# Design notebook: a nanobody against a Badnavirus polyprotein segment

Target, a Badnavirus polyprotein (possibly one domain of it): MEPVPSSPTGGRGAGEVSTPQLSGDSHSFNQIYDNLLQQRKDALTHGRLTLATERAISAQLYHIEEQTARKALRALQDLQGILHSKLDHLAASATRDNWASDRLPAARQDSATLDHHVSVIDAIIERAVQP

Starting nanobody, 121 residues: QVQLVESGGRLVQTGGSLRLSCAASGDTSSIKIMGWFRQAPGKEREFVAAIFWKNGNAYYADSVAGRFTISRDNAKNTVALQMNSLKPEDTAIYYCAARVRSSSGGAQYYWGQGTQVTVSS

Predicted starting complex, target first:
């Protein structure tokens, strides 16, 4: 039963909830994200990390990664288009121009890096918008 | 575990210049891309400029190409945006962002709190 991720461990229902409430802007997500990482590290170091608590922290880390990326998705897609256009221009010029030919491999790598990042974000968003 | 602090936003006149700065601190060894995004009232956040950390290549939105220059100071993990020939449509909150490899193997975008740029007629 996938709809009950917290029921087997009882961590959320065992009284004190260690999972903080998420709030609105991107800057506060930075702080919440880093606090969750520190909370997990501290609990692990002191032998107090339960399976339920680890799962709750990991779910919130994943959610914040998705939310911070969603804020930039359209802007990242715009950058992706810019890189594709510049790559096309360099590729067309490279047949006649050593300057363009010399720069084409780095531009291809930059474009591939960004394409990968956008595809990861698209997959996360697609999964979150399940019927 | 990255903190980003923007500075330099203020009121300027049309045609003026302004330099924004973004300092990254904390665990900065995994930064792959840093850049600037902006959001005007009632509009979606849009890309302005980015610099790829490995090779130093910079990329710009068409609306700012030729007027803005992004640069980095490797010694300080600082990225700057030199903005020239400012127009009223450049009025926005400017956000610094860094793409960092997450501990789970994915990606985390860290965002600054923003710095206000206002360009008056």
């Amino acid at each position: 039963m996938e709809p009950v991720p917290s029921s087997p461990t009882g961590g959320r229902g065992a009284g004190e909830v260690s999972t903080p409430q998420l709030s609105g802007d991107s800057h506060s997500f930075n702080q919440i994200y880093d606090n969750l990482l520190q909370q997990r590290k501290d609990a692990l170091t002191h032998g107090r990390l339960t399976l339920a608590t680890e799962r709750a922290i990991s779910a919130q880390l994943y959610h914040i990664e998705e939310q911070t990326a969603r804020k930039a998705l359209r802007a990242l897609q715009d950058l992706q288009g810019i890189l594709h256009s510049k790559l096309d221009h360099l590729a067309a010029s490279a047949t006649r121009d050593n300057w363009a030919s010399d720069r084409l491999p780095a531009a291809r790598q930059d474009s591939a890096t960004l394409d990968h990042h956008v595809s990861v974000i698209d997959a996360i968003i697609e999964r979150a918008v399940q019927p | 575990q990255v903190q980003l602090v923007e500075s330099g936003g203020r009121l300027v006149q049309t045609g003026g210049s302004l330099r924004l700065s973004c300092a990254a601190s904390g665990d900065t060894s995994s930064i792959k891309i840093m850049g600037w995004f902006r959001q005007a009232p009632g509009k979606e956040r849009e890309f302005v400029a980015a610099i790829f950390w490995k090779n130093g290549n910079a990329y710009y939105a068409d609306s700012v190409a030729g007027r803005f220059t992004i640069s980095r100071d490797n010694a300080k993990n600082t990225v700057a945006l030199q903005m020239n020939s400012l127009k009223p449509e450049d009025t926005a909150i400017y956000y610094c962002a860094a793409r960092v490899r997450s501990s789970s193997g994915g990606a985390q975008y860290y965002w600054g709190q923003g710095t206000q740029v206002t360009v008056s007629s």

Badnaviruses are plant viruses whose large polyprotein is cut into smaller working proteins. Residues in both chains were numbered sequentially, so nanobody positions here do not follow a standard antibody scheme. Everything below about structure or binding was computed by prediction; none of it was measured in a laboratory.

The modelled site was a helical surface with two characters. Its greasy part included the target's Ala75, Leu76, Leu79, Ile82 and Leu83. Around that lay polar and charged groups, notably the target's Asp34, Asp110 and His117. In the starting design, the binder's framework residues Phe37 and Phe47 covered part of the greasy surface. Phe52, Asn55, Asn57 and Tyr59, all in CDR2, gathered around the target's Asp110, while CDR3 reached toward both His117 and the region near Asp34. "The working design" below means the best version so far, and each new design was built from it and compared with it.

## Isoleucine 33 to valine, phenylalanine 52 to tyrosine, asparagine 57 to serine

This design combined three swaps. Ile33, in CDR1, made only slight contact with the target's His117. Phe52 lay against the target's Leu83, Asp110 and Thr113, and Asn57 hydrogen-bonded to Asp110.

The combination was predicted to be deleterious, and the working design stayed as it was. The model placed the variant too uncertainly for new contacts to be read. Serine is shorter than asparagine and may have reached Asp110 less well, but the three swaps were not tested separately.

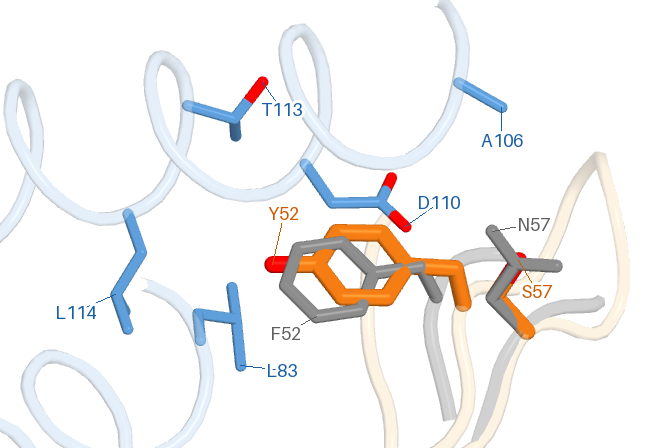
Close-up of phenylalanine 52 to tyrosine and asparagine 57 to serine, laid onto the earlier design's pose, with the old side chains gray, the new ones orange and the target's Leu83, Ala106, Asp110, Thr113 and Leu114 blue. Only one of the repeated predictions is pictured each time, with dashes for its possible hydrogen bonds; the description keeps to bonds found in a majority of the models.

## Phenylalanine 52 to isoleucine, asparagine 55 to alanine, alanine 107 to arginine

Two of these swaps were in CDR2 and one in CDR3. Phe52 held the contacts just described, and Asn55 hydrogen-bonded to the target's Asp110. The binder's Ala107 came only lightly near the target's Glu65.

Predicted affinity was lower, so none of the three was kept. Again there was no reliable placement from which to read contacts. A likely contributor was alanine 55, whose side chain cannot hydrogen-bond to Asp110. The shares of the other two swaps remain unknown.

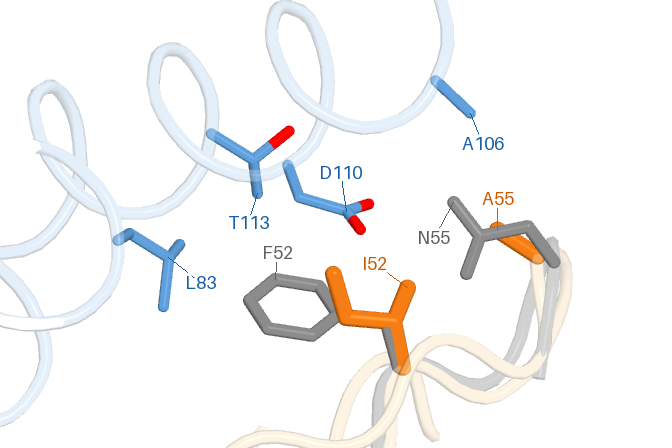
Close-up of phenylalanine 52 to isoleucine and asparagine 55 to alanine, laid onto the earlier design's pose, with the target's Leu83, Ala106, Asp110 and Thr113.

## Isoleucine 33 to serine, asparagine 55 to threonine, arginine 99 to tyrosine

Here one swap fell in each CDR. Ile33 still had its slight contact with the target's His117, and Asn55 its hydrogen bond to Asp110. Arg99, in CDR3, both hydrogen-bonded to His117 and lay against it.

The trio was predicted to be strongly beneficial and became the new working design. Thr55 kept the hydrogen bond to Asp110 and added contact with the target's Ala106 and Gln109. Tyr99 still lay against His117, though without the hydrogen bond, while Ser33 had no steady target contact. Nearby, the binder's Lys54 gained contact with Gln109, and Tyr110 lost its packing against Asp34.

Threonine's mix of a hydroxyl and a methyl group may suit this partly polar patch. That is an inference, and the gain belongs to the three swaps together.

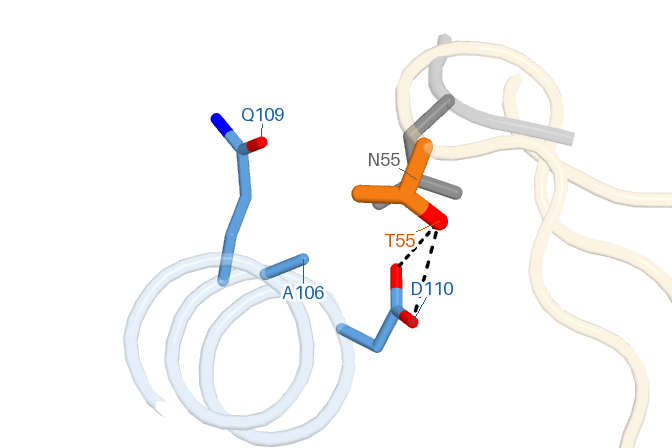
Close-up of asparagine 55 to threonine, with the target's Ala106, Gln109 and Asp110.

## Tyrosine 59 to arginine

Tyr59, in CDR2, was a broad anchor. It lay against the target's Leu79, Leu83, Lys86 and Asp110, and hydrogen-bonded to Asp110.

Replacing it with arginine was predicted to be strongly deleterious, so tyrosine stayed. No dependable new contacts could be assigned. Arginine could in principle attract Asp110, but it would also bring positive charge close to the target's Lys86, and it lacks the aromatic ring that had faced the leucines. That mismatch is a plausible reason for the loss.

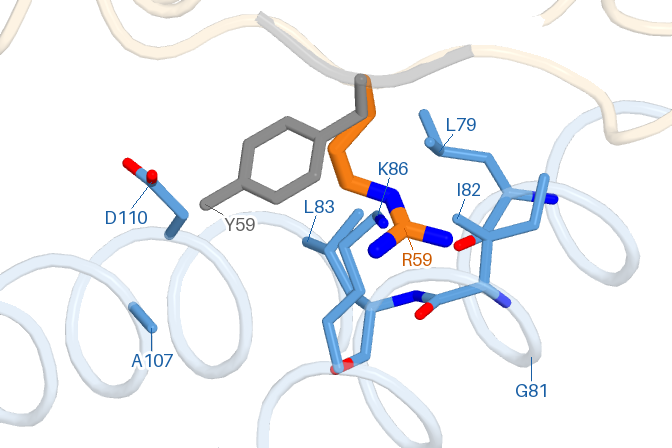
Close-up of tyrosine 59 to arginine, laid onto the earlier design's pose, with the target's Leu79, Gly81, Ile82, Leu83, Lys86, Ala107 and Asp110.

## Threonine 55 to asparagine, tyrosine 99 to arginine, valine 100 to leucine

Two of these swaps restored residues from the starting design, and the third was new. Thr55 touched the target's Ala106, Gln109 and Asp110, with a hydrogen bond to Asp110. Tyr99 rested on His117. Val100, next to it in CDR3, had no steady target contact.

Predicted affinity was much lower, and the working design was left unchanged. The variant's placement was too uncertain to show what replaced the old contacts. Losing threonine's methyl group and tyrosine's ring together may have weakened the fit, but leucine 100 changed at the same time, so the cause cannot be assigned to one position.

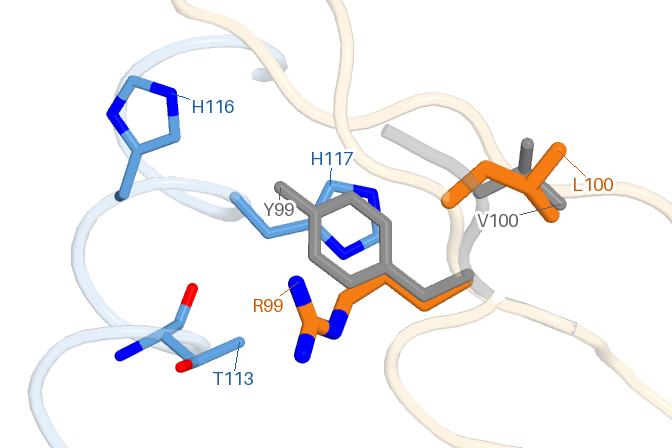
Close-up of tyrosine 99 to arginine and valine 100 to leucine, laid onto the earlier design's pose, with the target's Thr113, His116 and His117.

## Tyrosine 110 to arginine

Tyr110 sat late in CDR3, at the other end of the site from His117. In the working design it lay against the target's Asn30, with the acidic Asp34 close by.

This single swap was predicted to be beneficial, and arginine 110 was carried forward. It kept the contact with Asn30 and formed a salt bridge with Asp34. The binder's Trp111 also gained contact with the target's Thr68 and Lys71. The attraction between arginine's positive charge and aspartate's negative charge is the likeliest reason for the gain.

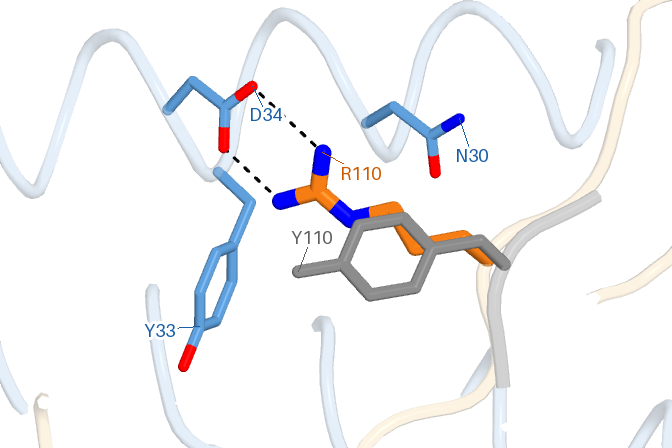
Close-up of tyrosine 110 to arginine, with the target's Asn30, Tyr33 and Asp34.

## Arginine 110 to serine

The next design put a small, uncharged side chain at the same position. Arg110 had been resting on the target's Asn30 and pairing with Asp34.

The swap was predicted to be deleterious, and arginine was retained. Ser110 had only a faint contact with Asn30 and no salt bridge. The binder's Gln1 also lost its contact with Asp34, and Trp111 its contact with Lys71. Serine is probably too short, and lacks the charge, to replace what arginine did here.

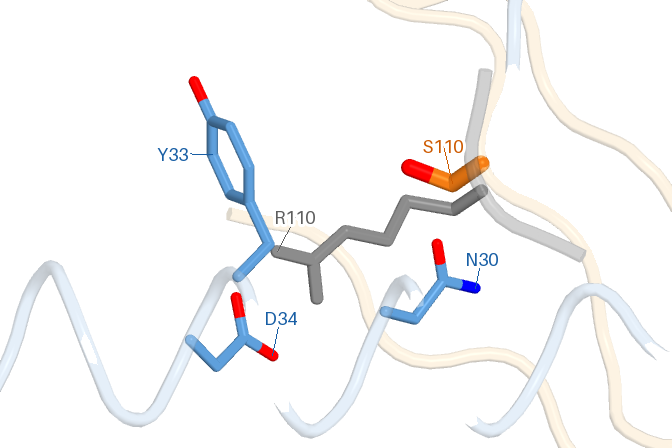
Close-up of arginine 110 to serine, with the target's Asn30, Tyr33 and Asp34.

## Tyrosine 99 to phenylalanine

This swap removed only a hydroxyl group. Tyr99 lay against the target's His117, with no hydrogen bond to it.

It was predicted to be neutral, so the working design kept tyrosine. Phe99 rested on His117 much as tyrosine had. The shared aromatic ring probably supplies most of what matters here, with the hydroxyl adding little.

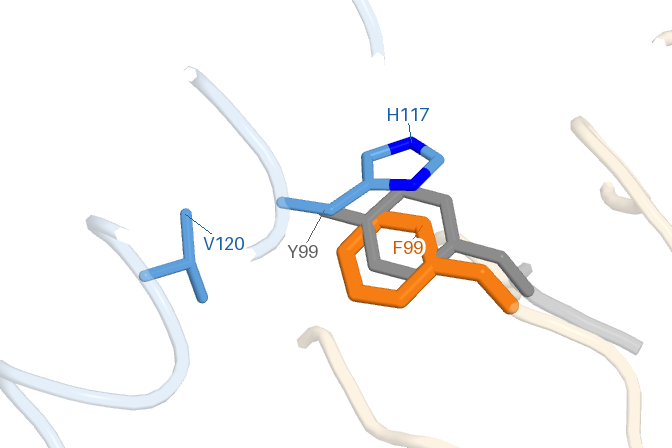
Close-up of tyrosine 99 to phenylalanine, with the target's His117 and Val120.

## Serine 33 to aspartate, phenylalanine 52 to leucine, tyrosine 99 to serine

This design altered all three CDRs. Ser33 only grazed the target's His117. Phe52 lay against Leu83, Asp110, Thr113 and Leu114, and Tyr99 covered His117.

The set was predicted to be strongly deleterious and was not kept. The new side chains had no trustworthy placement. Both the Phe52 and Tyr99 rings were gone, which may have left the contact surface poorly filled, though aspartate 33 could also have contributed.

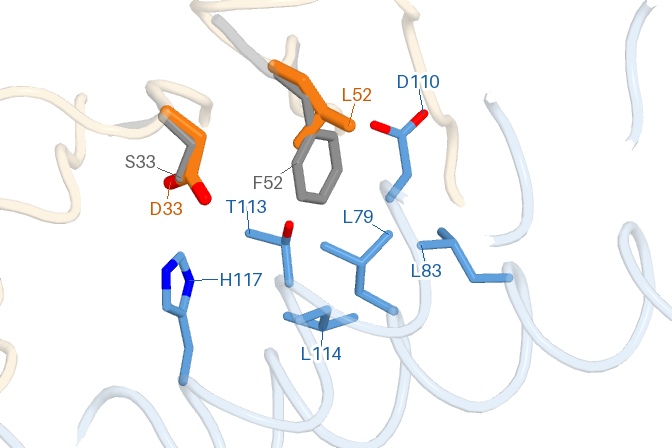
Close-up of phenylalanine 52 to leucine and serine 33 to aspartate, laid onto the earlier design's pose, with the target's Leu79, Leu83, Asp110, Thr113, Leu114 and His117.

## Threonine 55 to leucine

This swap tested position 55 alone. Thr55 touched the target's Ala106, Gln109 and Asp110, and hydrogen-bonded to Asp110.

Predicted affinity was much lower, and threonine remained. No confident contacts could be read for Leu55. Leucine is greasy and its side chain cannot form the hydrogen bond to Asp110, which is the simplest explanation for the drop.

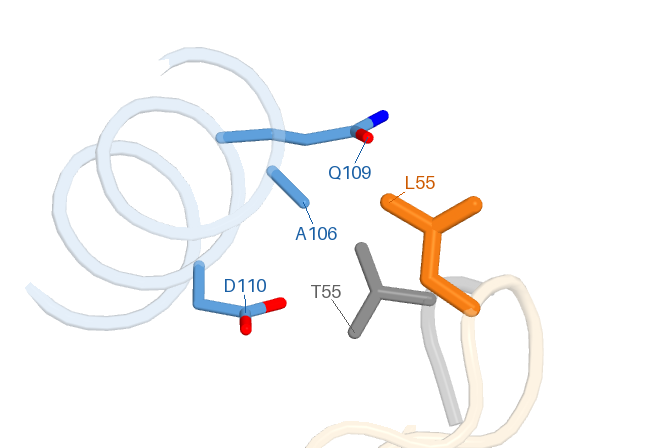
Close-up of threonine 55 to leucine, laid onto the earlier design's pose, with the target's Ala106, Gln109 and Asp110.

## Tyrosine 59 to tryptophan

Position 59 was now given a larger aromatic residue. At this stage Tyr59 lay against the target's Leu83, Lys86 and Asp110, with its hydrogen bond to Asp110.

The result was predicted to be neutral, and tyrosine was kept. Trp59 preserved all of those contacts, including the hydrogen bond, and added the target's Ala107. Both residues combine an aromatic surface with a hydrogen-bonding group, which probably explains why they were interchangeable.

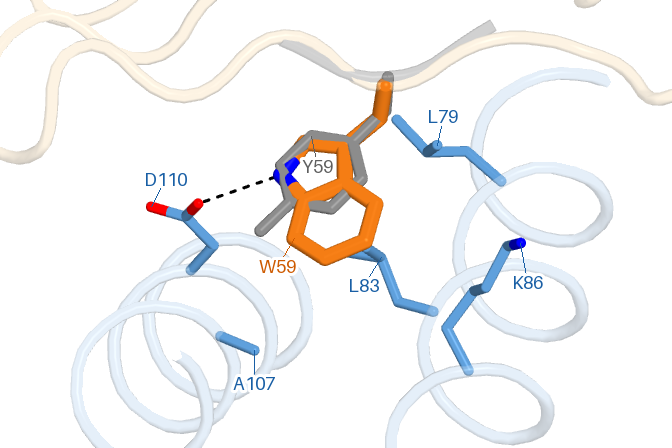
Close-up of tyrosine 59 to tryptophan, with the target's Leu79, Leu83, Lys86, Ala107 and Asp110.

## Phenylalanine 52 to leucine, threonine 55 to serine, tyrosine 99 to lysine

Three positions that had each been changed before were now changed together. Phe52 contacted the target's Leu83, Asp110, Thr113 and Leu114. Thr55 held Ala106, Gln109 and Asp110, and Tyr99 lay on His117.

The combination was predicted to be strongly deleterious, so all three originals stayed. The model offered no firm placement for the replacements. Serine could still hydrogen-bond, but lysine has no ring to lay against His117. That may be part of the reason, though the design cannot separate the three effects.

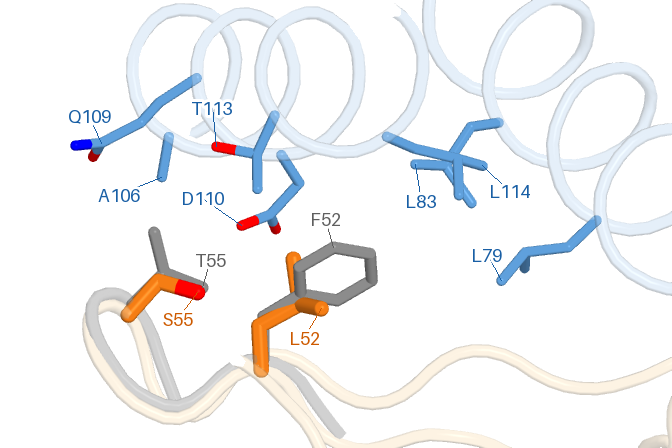
Close-up of phenylalanine 52 to leucine and threonine 55 to serine, laid onto the earlier design's pose, with the target's Leu79, Leu83, Ala106, Gln109, Asp110, Thr113 and Leu114.

## Phenylalanine 52 to tryptophan

This swap changed position 52 on its own, with an aromatic residue larger than the original. Phe52 was in contact with the target's Leu83, Asp110, Thr113 and Leu114.

It was predicted to be strongly deleterious, and phenylalanine stayed. Trp52 still touched Asp110 and Leu114 but lost Leu83 and Thr113. The neighboring Thr55 also lost its contact with Ala106. Tryptophan's extra bulk probably fits poorly at this spot.

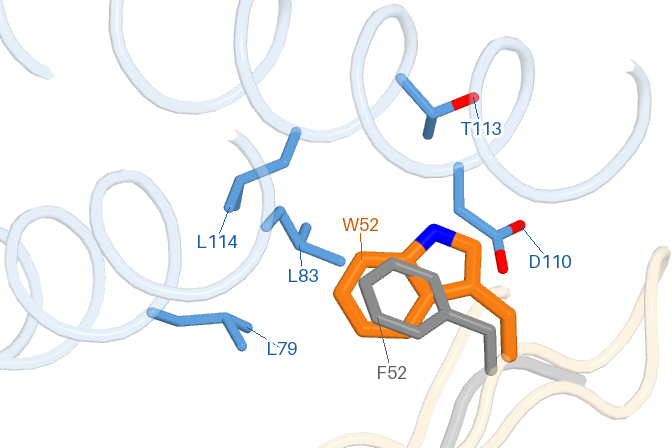
Close-up of phenylalanine 52 to tryptophan, with the target's Leu79, Leu83, Asp110, Thr113 and Leu114.

## Arginine 110 to threonine

Position 110 was tested again with a short, uncharged residue. Arg110 touched the target's Asn30 and formed the salt bridge with Asp34.

Predicted affinity was lower, and arginine was kept. Thr110 barely reached Asn30, and the salt bridge disappeared. Elsewhere, the binder's Arg101 gained the target's His116 and the binder's Ala107 gained Val120, while Phe47, Gln108 and Tyr109 each lost a contact. Loss of the charge pairing is the likeliest main cause.

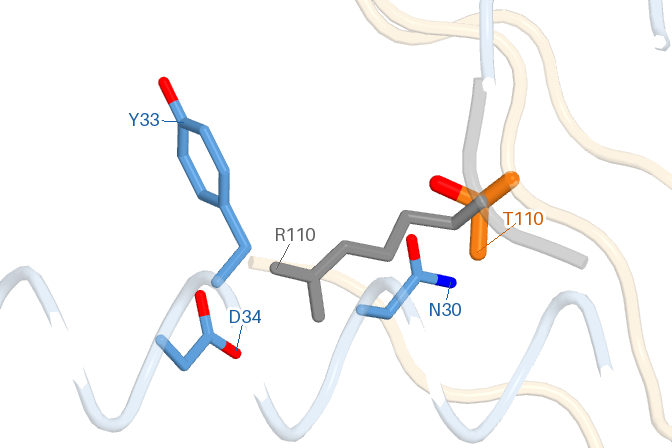
Close-up of arginine 110 to threonine, with the target's Asn30, Tyr33 and Asp34.

## Tyrosine 109 to serine

Tyr109, in CDR3, lay over the target's Ala72, Leu76 and Ile121, a mostly greasy patch. The swap put a small polar residue there.

It was predicted to be beneficial, and serine 109 entered the working design. Ser109 hydrogen-bonded to the target's His117, but the packing on the greasy patch was gone, and Trp111 lost its contacts with Ser26, Thr68 and Lys71. The new hydrogen bond may have helped. Even so, the contacts lost outnumbered those gained, so they do not fully explain the result.

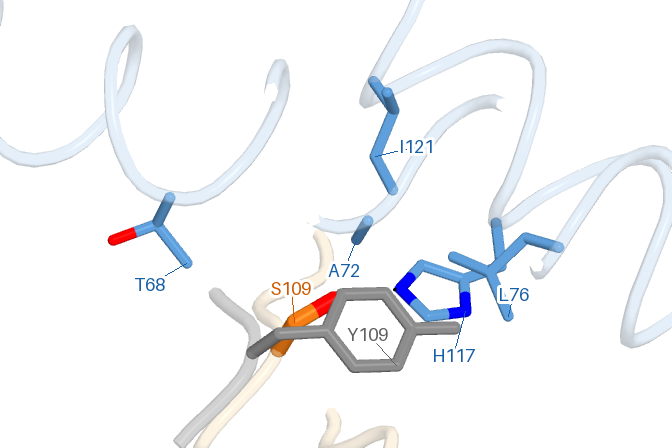
Close-up of tyrosine 109 to serine, with the target's Thr68, Ala72, Leu76, His117 and Ile121.

## The final design

The last working design was the overall best. It differed from the start by serine 33, threonine 55, tyrosine 99, serine 109 and arginine 110, and its predicted affinity was far higher. Confidence in its modelled interface was only moderate.

Final nanobody: QVQLVESGGRLVQTGGSLRLSCAASGDTSSIKSMGWFRQAPGKEREFVAAIFWKTGNAYYADSVAGRFTISRDNAKNTVALQMNSLKPEDTAIYYCAAYVRSSSGGAQSRWGQGTQVTVSS

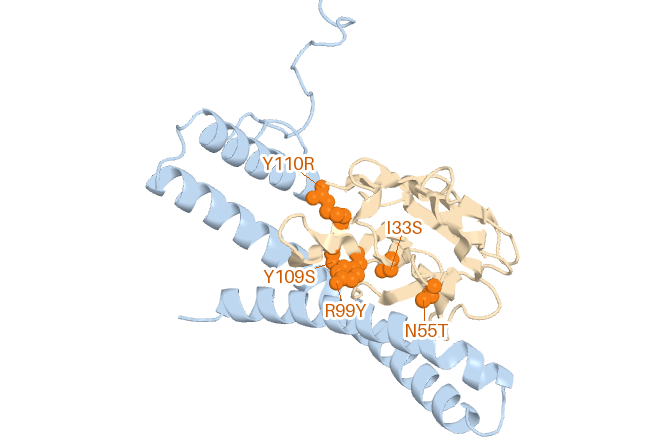
The whole final complex, with the target pale blue, the binder pale orange and the side chains that differ from the start shown as orange spheres.

## What this target wants from a binder

The predictions favor a CDR2 built around the target's Asp110. Position 55 appears to need a compact side chain that can hydrogen-bond: threonine did best, and leucine alone was strongly unfavorable. Position 59 favors a large aromatic with hydrogen-bonding ability, either tyrosine or tryptophan, and arginine should be avoided. At position 52, phenylalanine is the safest choice. Tryptophan failed there by itself, while tyrosine, isoleucine and leucine appeared only in unfavorable combinations. Asn57 is worth keeping for its hydrogen bond to Asp110, though its replacement was never tested alone.

In CDR3, position 99 favors an aromatic ring against the target's His117, and tyrosine and phenylalanine were equivalent. Arginine, serine and lysine there came only in combinations that fared worse than tyrosine. Position 110 favors arginine, paired with the target's Asp34, over tyrosine, serine or threonine. Serine is favored over tyrosine at position 109, for reasons the contacts only partly explain. Position 33 remains unresolved, because it was never changed alone.

The framework residues Phe37 and Phe47 cover the target's greasy helical surface and were never varied, so keeping them is the cautious choice. Overall, the predictions favor fitted aromatics over the leucines and His117, a hydrogen-bonding group at Asp110 and a positive charge at Asp34.